The target is an alpha/beta fold hydrolase from Bacillota, possibly a single domain of it.

Target sequence: MTVVYEEGLGKEWEARAEYWKNPILELREQYKSAFAKDTVIGQYTFGTEEDAVSPDGYSLDLYYASVIPDYEEKQSDLIFDYQNNVKLYPMFQQYLRDNQPKILAIWGKNDPSFIWKGAEAFAKDVPDAKIVQVNSGHFALENCCQTIAENILAYFE

Starting nanobody, numbered sequentially along the chain: QVKLEESGGGSVQAGGSLRLSCAASGHTFGTLNVGWFRQVPGKEREGVARILPPLGMTWYADSVRDRFTISQDNAKNTVYLQMNSLKLEDTAIYYCTLLRLPSPNSYLLERVWGQGTQVTVSS

In silico complex, binder last:
């Protein structure tokens, strides 16, 4: 899922922005809860039907969380580093305006982290962008793979 | 073994408010999708609201958005549904629910349901 607009960042990112501004150990420890077993599984199932989610994705994530040394520290470092991606958003948007690439944005309408406003925002810079929403949460490929594939094939024929 | 018990249902006039509670026993909240479904007799259950507490994420059905609020109190191991501006069409049995893995070695999610609490909205 590629977000290039700040309006696509859901409410959880407000707390992450506070961590970016004040990277103290207390806030870092709070964010380790995002990597707890129940939370990882919740990210896969939130915003979709529970029987539409294969266990493959979250089971693999949980396995790697159990065997990779310092997994939570590494994930916390990636969350901290994401502020650099946000700083690049204006450059990405200028590229879109200047080059007008073919864009197909397929988005889980119930994604609470990267919200649908961020998908719609592509049209501001690329009026011909095709924006498709599917009935899913954040990991749309996990439960909407066939619909996504059909849209890709139809768009790039 | 996780058990869910709903309370706070009852009768209220249209425009009124109710607060439903869901208490878990056996384990703490902080699990997957914790939320509320409702069912009108003879119809399928429909999702009402969901919460993923560690990330503060919430979801609401369009029919209840801006009128209902889901929240969690970890100290009391309880999830709440504050229902404001109630309408006749909100009359239903409301069920608390969560998704979990039943054991460390399971790859299949288990949905646990409460017994339900009746909400009746009258004119």
């Amino acid at each position: 899922m590629t977000v290039v607009y700040e309006e696509g960042l859901g409410k959880e990112w407000e707390a992450r922005a506070e961590y970016w501004k004040n990277p103290i150990l207390e806030l870092r420890e709070q964010y380790k809860s995002a990597f707890a077993k129940d939370t990882v599984i919740g990210q896969y199932t939130f915003g979709t039907e529970e029987d539409a989610v294969s266990p493959d994705g979250y089971s693999l994530d949980l396995y790697y969380a159990s065997v990779i040394p310092d997994y939570e520290e590494k994930q916390s470092d990636l969350i901290f580093d994401y502020q650099n991606n946000v700083k690049l958003y204006p450059m990405f948007q200028q590229y879109l305006r200047d080059n007008q690439p073919k864009i197909l944005a397929i988005w889980g309408k119930n994604d609470p982290s990267f919200i649908w406003k961020g998908a719609e925002a592509f049209a501001k810079d690329v009026p011909d962008a095709k924006i498709v929403q599917v009935n899913s949460g954040h990991f749309a490929l996990e439960n909407c793979c066939q619909t996504i594939a059909e849209n890709i094939l139809a768009y790039f024929e | 073994q996780v058990k869910l018990e709903e309370s706070g249902g009852g009768s209220v006039q249209a425009g009124g408010s109710l607060r439903l509670s869901c208490a878990a026993s056996g384990h703490t909240f902080g699990t997957l999708n914790v939320g509320w479904f409702r069912q009108v007799p003879g119809k399928e259950r429909e999702g009402v609201a969901r919460i993923l507490p560690p990330l503060g994420m919430t979801w609401y059905a369009d029919s209840v958005r801006d009128r209902f609020t889901i929240s969690q109190d970890n100290a009391k191991n309880t999830v709440y549904l504050q229902m404001n501006s109630l309408k006749l069409e909100d009359t239903a049995i409301y069920y608390c629910t969560l998704l979990r893995l039943p054991s460390p070695n399971s790859y299949l999610l288990e949905r646990v349901w409460g017994q339900g609490t009746q909400v009746t909205v009258s004119s």

Every structure and outcome here comes from prediction, with no laboratory measurement of binding.

## Trial 1: Positions 55 and 111

The nanobody receives Leu55→Val in CDR2 and Arg111→Ser in CDR3. Leu55 rests against the target's Ala34, Thr39 and Gln43, while Arg111 forms a salt bridge with its Glu50. The pair is predicted to be damaging, and the variant has no reliable docked structure. Shortening a packing side chain or losing a charge pair could each be responsible. The starting design remains the running best.

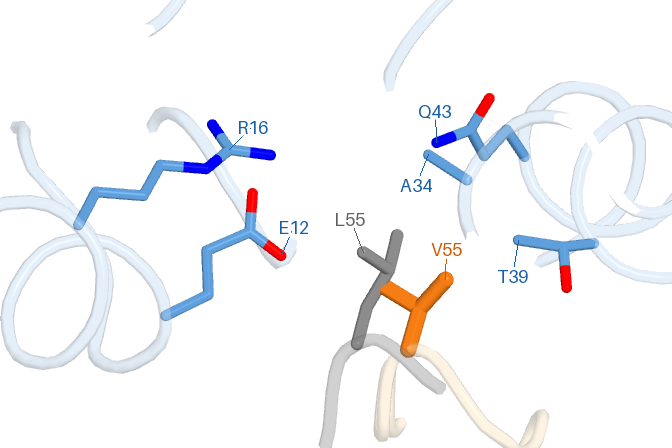
Leu55→Val near target Ala34, Thr39 and Gln43, with the old side chain gray, the new one orange and target residues blue. Dashes in these pictures mark polar contacts in a single prediction; a bond that most other predictions lack is treated as absent in the text.

## Trial 2: Positions 33, 54 and 108

This trial combines Asn33→Ile in CDR1, Pro54→Ala in CDR2 and Leu108→Ser in CDR3. Asn33 hydrogen-bonds to target Thr45, Pro54 lies against target Thr39, and Leu108 makes no consistent contact. The result is computed to be unfavorable, with no convincing placement on the target. Isoleucine's side chain cannot hydrogen-bond and alanine lacks proline's rigidity, so either may contribute.

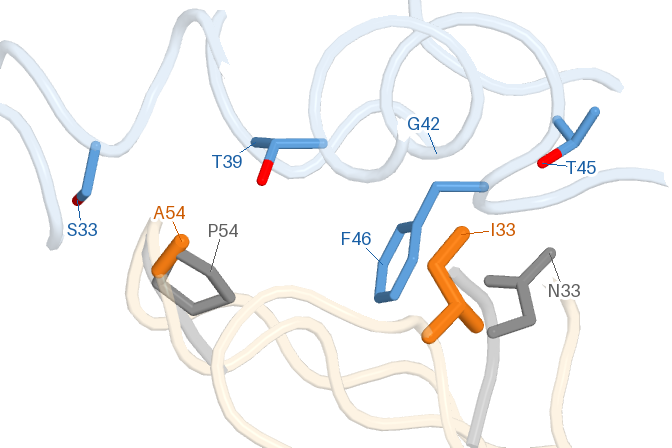
Asn33→Ile and Pro54→Ala beside target Thr39, Thr45 and Phe46.

## Trial 3: Positions 32 and 52

Next come Leu32→Trp in CDR1 and Leu52→Arg in CDR2. Leu32 touches target Asp38, and Leu52 nestles against the target's Gly42, Gln43 and Phe46. Together the edits are predicted to be damaging, and the binding mode becomes uncertain. Arginine may put a charge where a compact, greasy side chain fits, or tryptophan may crowd its neighbors.

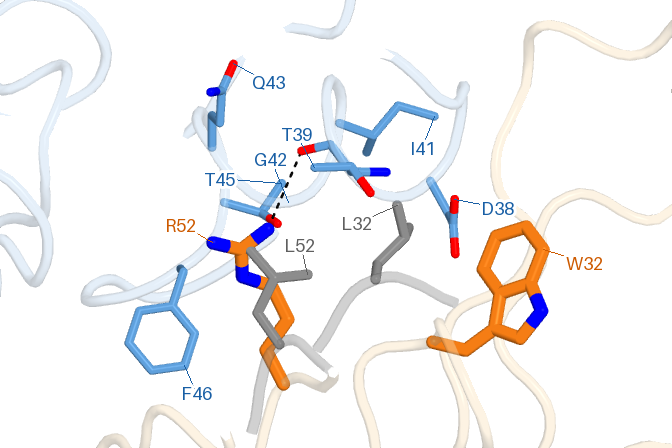
Leu32→Trp and Leu52→Arg around target Asp38, Gly42, Gln43 and Phe46.

## Trial 4: Positions 58 and 101

Thr58→Phe alters a CDR2 residue that only grazes target Phe46, while Leu101→Tyr alters a CDR3 residue lying against the target's Lys37 and Ile41. This combination is computed to be unfavorable. No dependable complex emerges, so poor accommodation of either aromatic ring is only a guess.

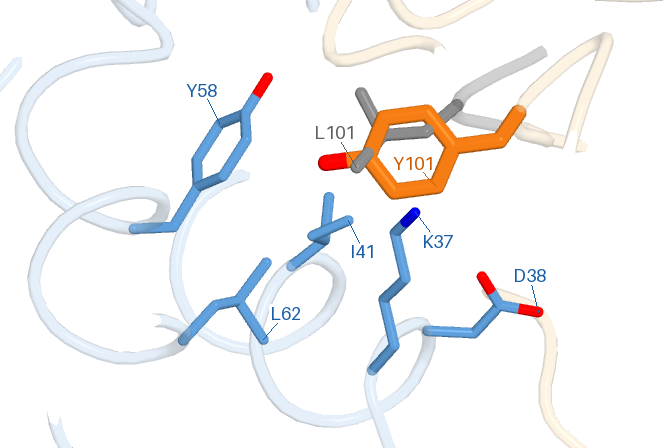
Leu101→Tyr near target Lys37, Asp38 and Ile41.

## Trial 5: Positions 103 and 111

Both edits fall in CDR3: Ser103→Ala, at a residue that brushes target Lys37, and Arg111→Gly, at the salt bridge to target Glu50. They are predicted to be damaging, leaving the nanobody without a clear docking position. As in trial 1, the arginine is gone, which suggests its charge matters, though neither trial isolates it.

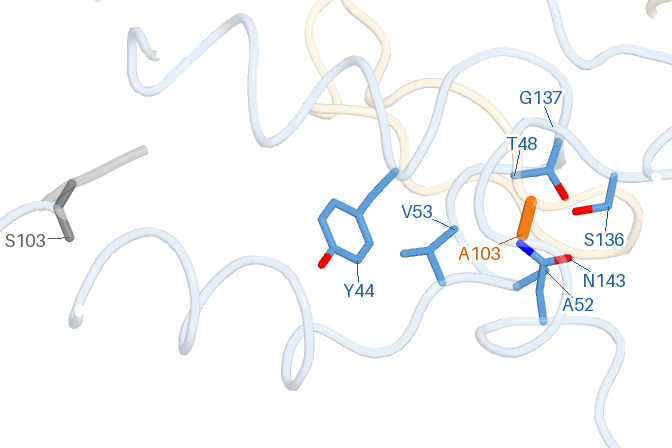
Ser103→Ala, with the variant overlaid on the earlier design's pose and target Tyr44, Thr48 and Ala52 among the residues drawn.

## Trial 6: Positions 57 and 107

Here the edits are Met57→Trp in CDR2 and Tyr107→Trp in CDR3. Met57 contacts the target's Phe46 and Pro112. Tyr107 leans on target Ser59 and makes a backbone hydrogen bond to target Tyr58. The pair is predicted to be highly advantageous and becomes the running best.

Trp57 keeps methionine's partners, reaches the target's Gln43 and Ser113, and both touches and hydrogen-bonds to its Glu12. Trp107 keeps tyrosine's contacts and adds target Leu62. Tryptophan offers a broad ring with an NH donor, which likely suits the mix of nonpolar surface and carboxylate around position 57. The contacts change most there, but the gain belongs to the pair.

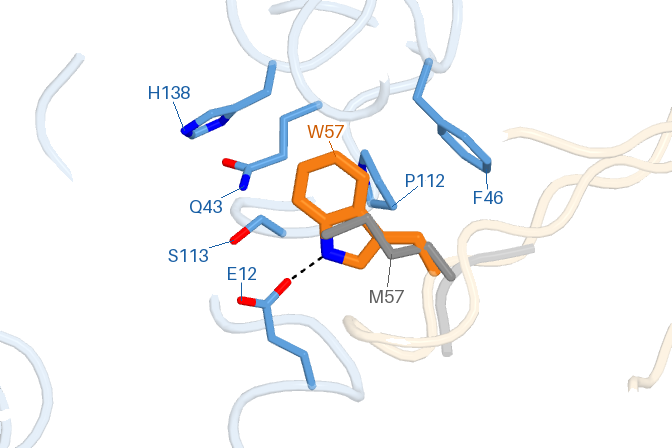
Met57→Trp among target Glu12, Gln43, Phe46, Pro112 and Ser113.

## Trial 7: Positions 32, 52 and 55

The edits Leu32→Thr, Leu52→Trp and Leu55→Val all replace leucines along one target helix. Leu32 meets its Asp38, Leu52 its Thr39, Gly42, Gln43 and Phe46, and Leu55 its Ala34, Thr39 and Gln43. The set is computed to be strongly unfavorable, and no trustworthy arrangement is found. Tryptophan may be too bulky at 52, while the shorter side chains may leave gaps.

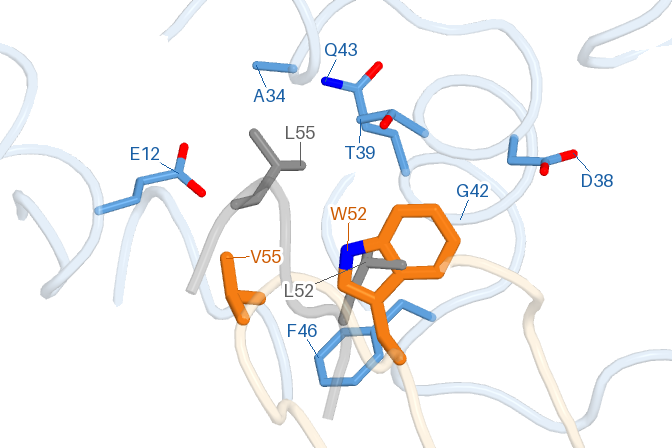
Leu52→Trp and Leu55→Val facing target Ala34, Thr39, Gly42, Gln43 and Phe46.

## Trial 8: Positions 55, 99 and 104

Leu55→Trp is joined by Leu99→Trp and Pro104→Leu in CDR3. Leu55 covers the target's Ala34, Thr39 and Gln43, Leu99 contacts its Thr45 and Glu50, and Pro104 makes a backbone hydrogen bond to its Lys37. The effect is predicted to be severely damaging.

Trp55 gains the target's Arg16, Phe35 and Ile79 but leaves Thr39, and binder Pro54 picks up target Ala34. Trp99 loses target Thr45, and Leu104 only skims target Lys37, without the hydrogen bond. The added surface apparently fails to repay the disturbed fit along the helix.

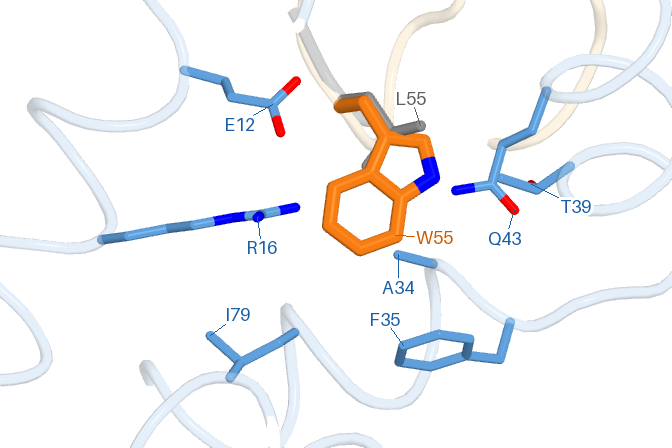
Leu55→Trp with target Arg16, Ala34, Phe35, Thr39, Gln43 and Ile79.

## Trial 9: Positions 52 and 55

Leu52→Arg and Leu55→Met change the CDR2 leucines that share the target's Thr39 and Gln43, with Leu52 also against its Gly42 and Phe46. This pairing is computed to be highly unfavorable and cannot be docked with confidence. Methionine is a fairly conservative swap, so suspicion falls on the arginine, also present in trial 3, without proving it responsible.

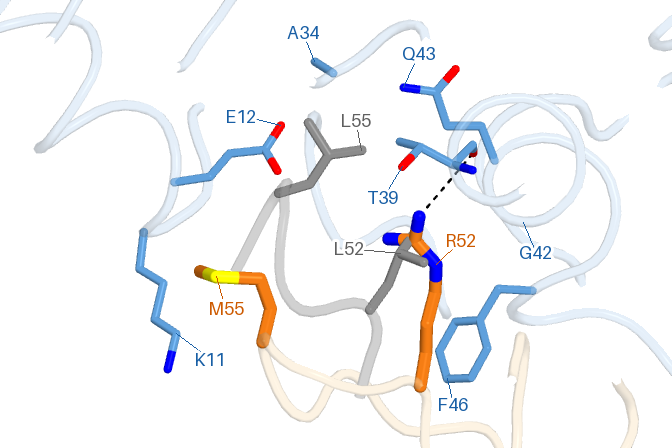
Leu52→Arg and Leu55→Met near target Ala34, Thr39, Gln43 and Phe46.

## Trial 10: Positions 57 and 101

Trp57→Leu replaces the ring that spans the target's Glu12, Phe46 and Pro112, and Leu101→Tyr replaces the side chain against its Lys37 and Ile41. The edits are predicted to be very damaging, with no settled binding mode. Leucine has neither tryptophan's reach nor its donor, although Tyr101, shared with trial 4, could also be at fault.

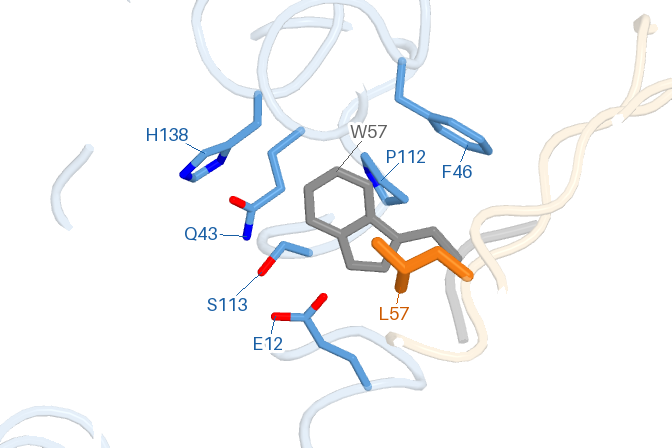
Trp57→Leu beside target Glu12, Phe46 and Pro112.

## Trial 11: Positions 32 and 102

Leu32→Ile reshapes the side chain touching target Asp38, and Pro102→Lys changes a CDR3 residue with no lasting target contact. The outcome is computed to be favorable, making this the running best.

Ile32 retains target Asp38 and adds Ile41, while binder Thr31 loses touch with target Ala36. Lys102 stays off the target. Isoleucine's branching may fit the helix better, but an indirect effect of Lys102 on loop shape or charge is also possible.

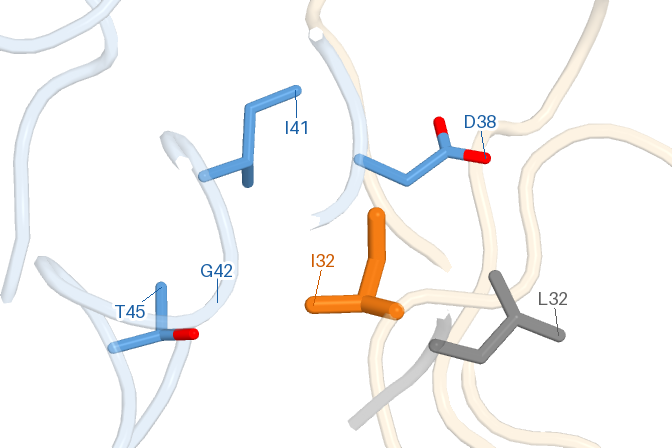
Leu32→Ile next to target Asp38 and Ile41.

## Trial 12: Positions 54 and 109

Pro54→Ala comes with Leu109→Ile in CDR3. In the running best, Pro54 touches the target's Ser33 and Thr39, and Leu109 sits on its Ile41. The variant is computed to be unfavorable.

Ile109 still meets target Ile41, but Ala54 keeps only Thr39, and binder Leu52 loses target Gln43. Those losses cluster in CDR2, suggesting that proline helps hold this loop against the helix.

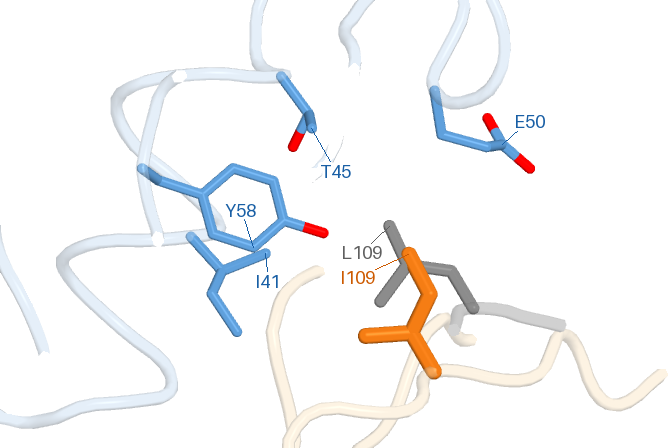
Leu109→Ile near target Ile41, Thr45, Glu50 and Tyr58.

## Trial 13: Positions 58 and 101

This trial pairs Thr58→Lys, at the fringe of the target's Phe46 and Pro112, with Leu101→His, against its Lys37 and Ile41. The change is predicted to be damaging.

Lys58 remains peripheral, while His101 trades leucine's packing for a hydrogen bond to target Asp38. That bond must compete with water and may be worth less than the lost nonpolar contact. Tyrosine at 101 also appeared only in losing variants, consistent with a preference for leucine.

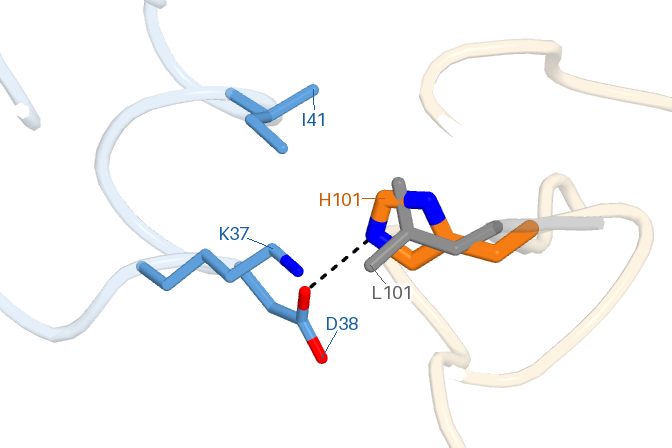
Leu101→His with target Lys37, Asp38 and Ile41.

## Trial 14: Positions 33 and 109

Asn33→Trp accompanies Leu109→Ile. Asn33 now only brushes the target's Thr45 and Phe46, while Leu109 contacts its Ile41. The pair is predicted to be tolerated, with essentially no change, and is not carried forward.

Trp33 hydrogen-bonds to target Thr45 and leans on Phe46, and Ile109 adds target Glu50. Binder Arg50 gains a hydrogen bond to the backbone of target Thr45, and binder Arg111 a salt bridge to target Glu49. However, binder Leu52 loses target Gln43 and binder Pro54 loses target Thr39, so gains and losses may cancel.

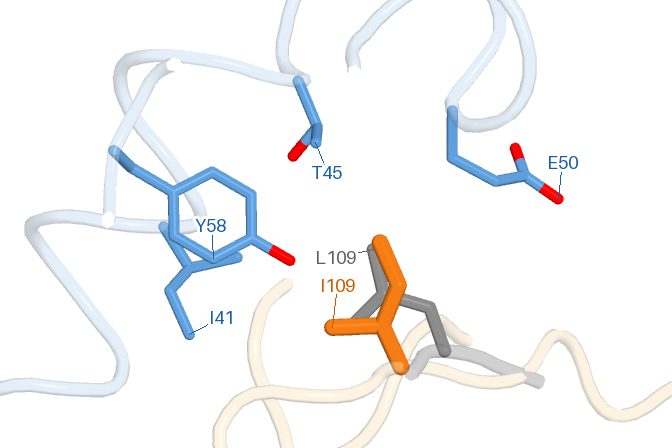
Leu109→Ile among target Ile41, Thr45 and Glu50.

## Trial 15: Positions 33, 51 and 53

Asn33→Trp returns, with Ile51→Leu and Pro53→Gly in CDR2. Asn33 lightly touches the target's Thr45 and Phe46, Ile51 grazes its Phe46, and Pro53 has no regular contact. This combination is predicted to be advantageous and takes over as the running best.

Trp33 again hydrogen-bonds to target Thr45 and packs against Phe46, and binder Arg111 again reaches target Glu49. Leu51 and Gly53 remain marginal to the interface, but this time CDR2 keeps its contacts. Glycine's flexibility may help the loop accommodate tryptophan, or keeping Leu109 may matter, since both Ile109 variants lost Leu52's contact with target Gln43.

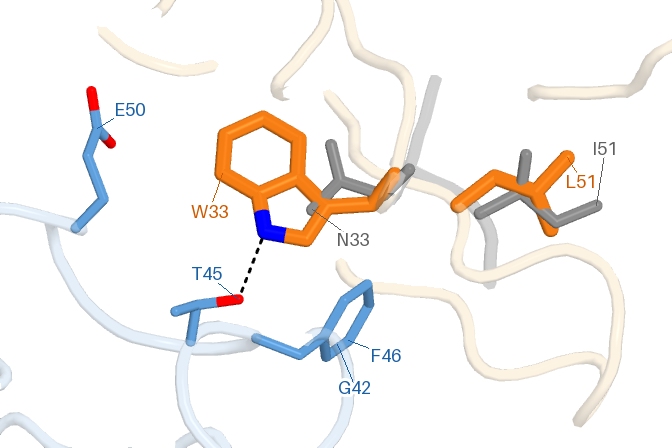
Asn33→Trp and Ile51→Leu beside target Thr45 and Phe46.

## Trial 16: Positions 57 and 99

Trp57→Asp and Leu99→Asn introduce small polar side chains. Trp57 bonds to target Glu12 and now extends to target His138, while Leu99 lies on the target's Thr45 and Glu50. The result is computed to be strongly unfavorable, with no credible docked structure. Both edits remove nonpolar surface, and aspartate could also repel target Glu12.

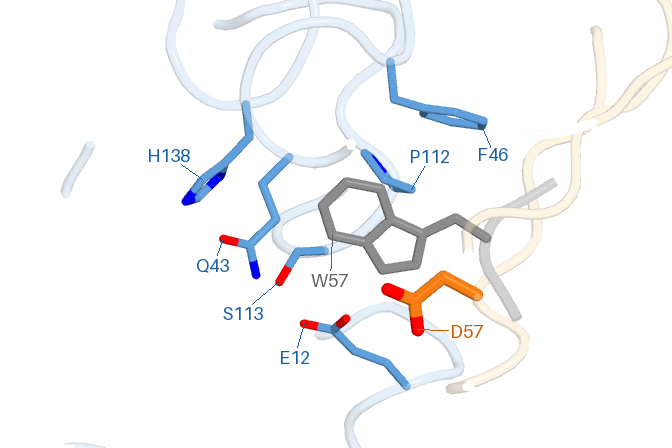
Trp57→Asp near target Glu12, Phe46, Pro112 and His138.

## Trial 17: Positions 57 and 104

Trp57→Met restores the original residue between the target's Glu12, Phe46 and Pro112, while Pro104→Tyr changes the residue whose backbone bonds to its Lys37. The pair is predicted to be severely damaging, and the docking is unresolved. Methionine gives up the ring's extra contacts, but the starting design docked with it, so disruption of CDR3 by Tyr104 may also contribute.

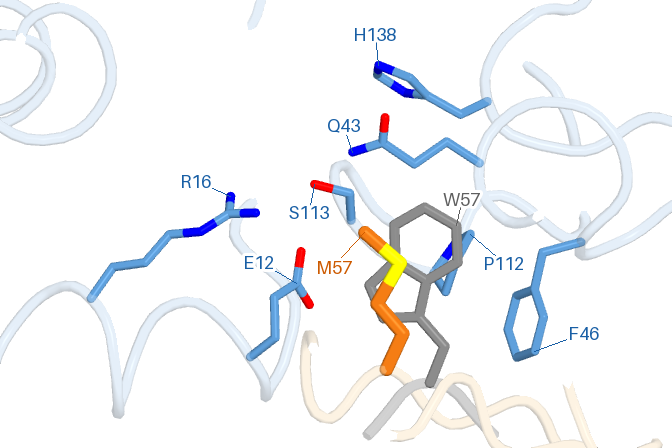
Trp57→Met with target Glu12, Gln43, Phe46 and Pro112.

## What this target wants

The best design overall comes from trial 15 and carries Leu32→Ile, Asn33→Trp, Ile51→Leu, Pro53→Gly, Met57→Trp, Pro102→Lys and Tyr107→Trp. It is computed to be far more favorable than the start, with a confidently modelled interface.

Final sequence: QVKLEESGGGSVQAGGSLRLSCAASGHTFGTIWVGWFRQVPGKEREGVARLLGPLGWTWYADSVRDRFTISQDNAKNTVYLQMNSLKLEDTAIYYCTLLRLKSPNSWLLERVWGQGTQVTVSS

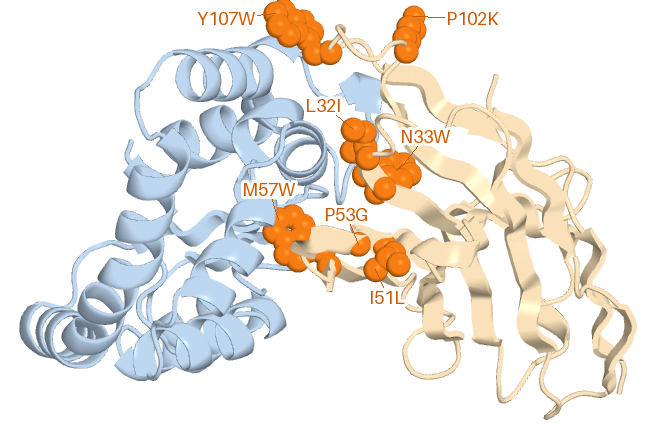
The whole final complex, with the target pale blue, the binder pale orange and side chains that differ from the start as orange spheres.

The predictions favor surrounding target Phe46 with the binder's Trp33, Arg50, Leu52, Trp57 and Trp59. The tryptophans combine broad packing with hydrogen bonds: 33 to target Thr45, 57 to target Glu12 and 59 to target Asn110. Binder Trp107 covers the target's Tyr58 and Ser59.

Along the target helix from Lys37 to Thr45, they favor compact nonpolar side chains: the binder's Ile32, Pro54 and leucines 52, 55, 99, 101 and 109. Binder Pro104 and Ser106 supply backbone hydrogen bonds to target Lys37, and a positive residue at 111 suits the target's Glu49 and Glu50.

Since edits always came in groups, the cautions are inferences. The predictions favor avoiding smaller residues at 57, bulk or charge at 52, and polar or aromatic replacements at 99 and 101, and they favor leaving Pro54, Leu55, Pro104 and Arg111 in place.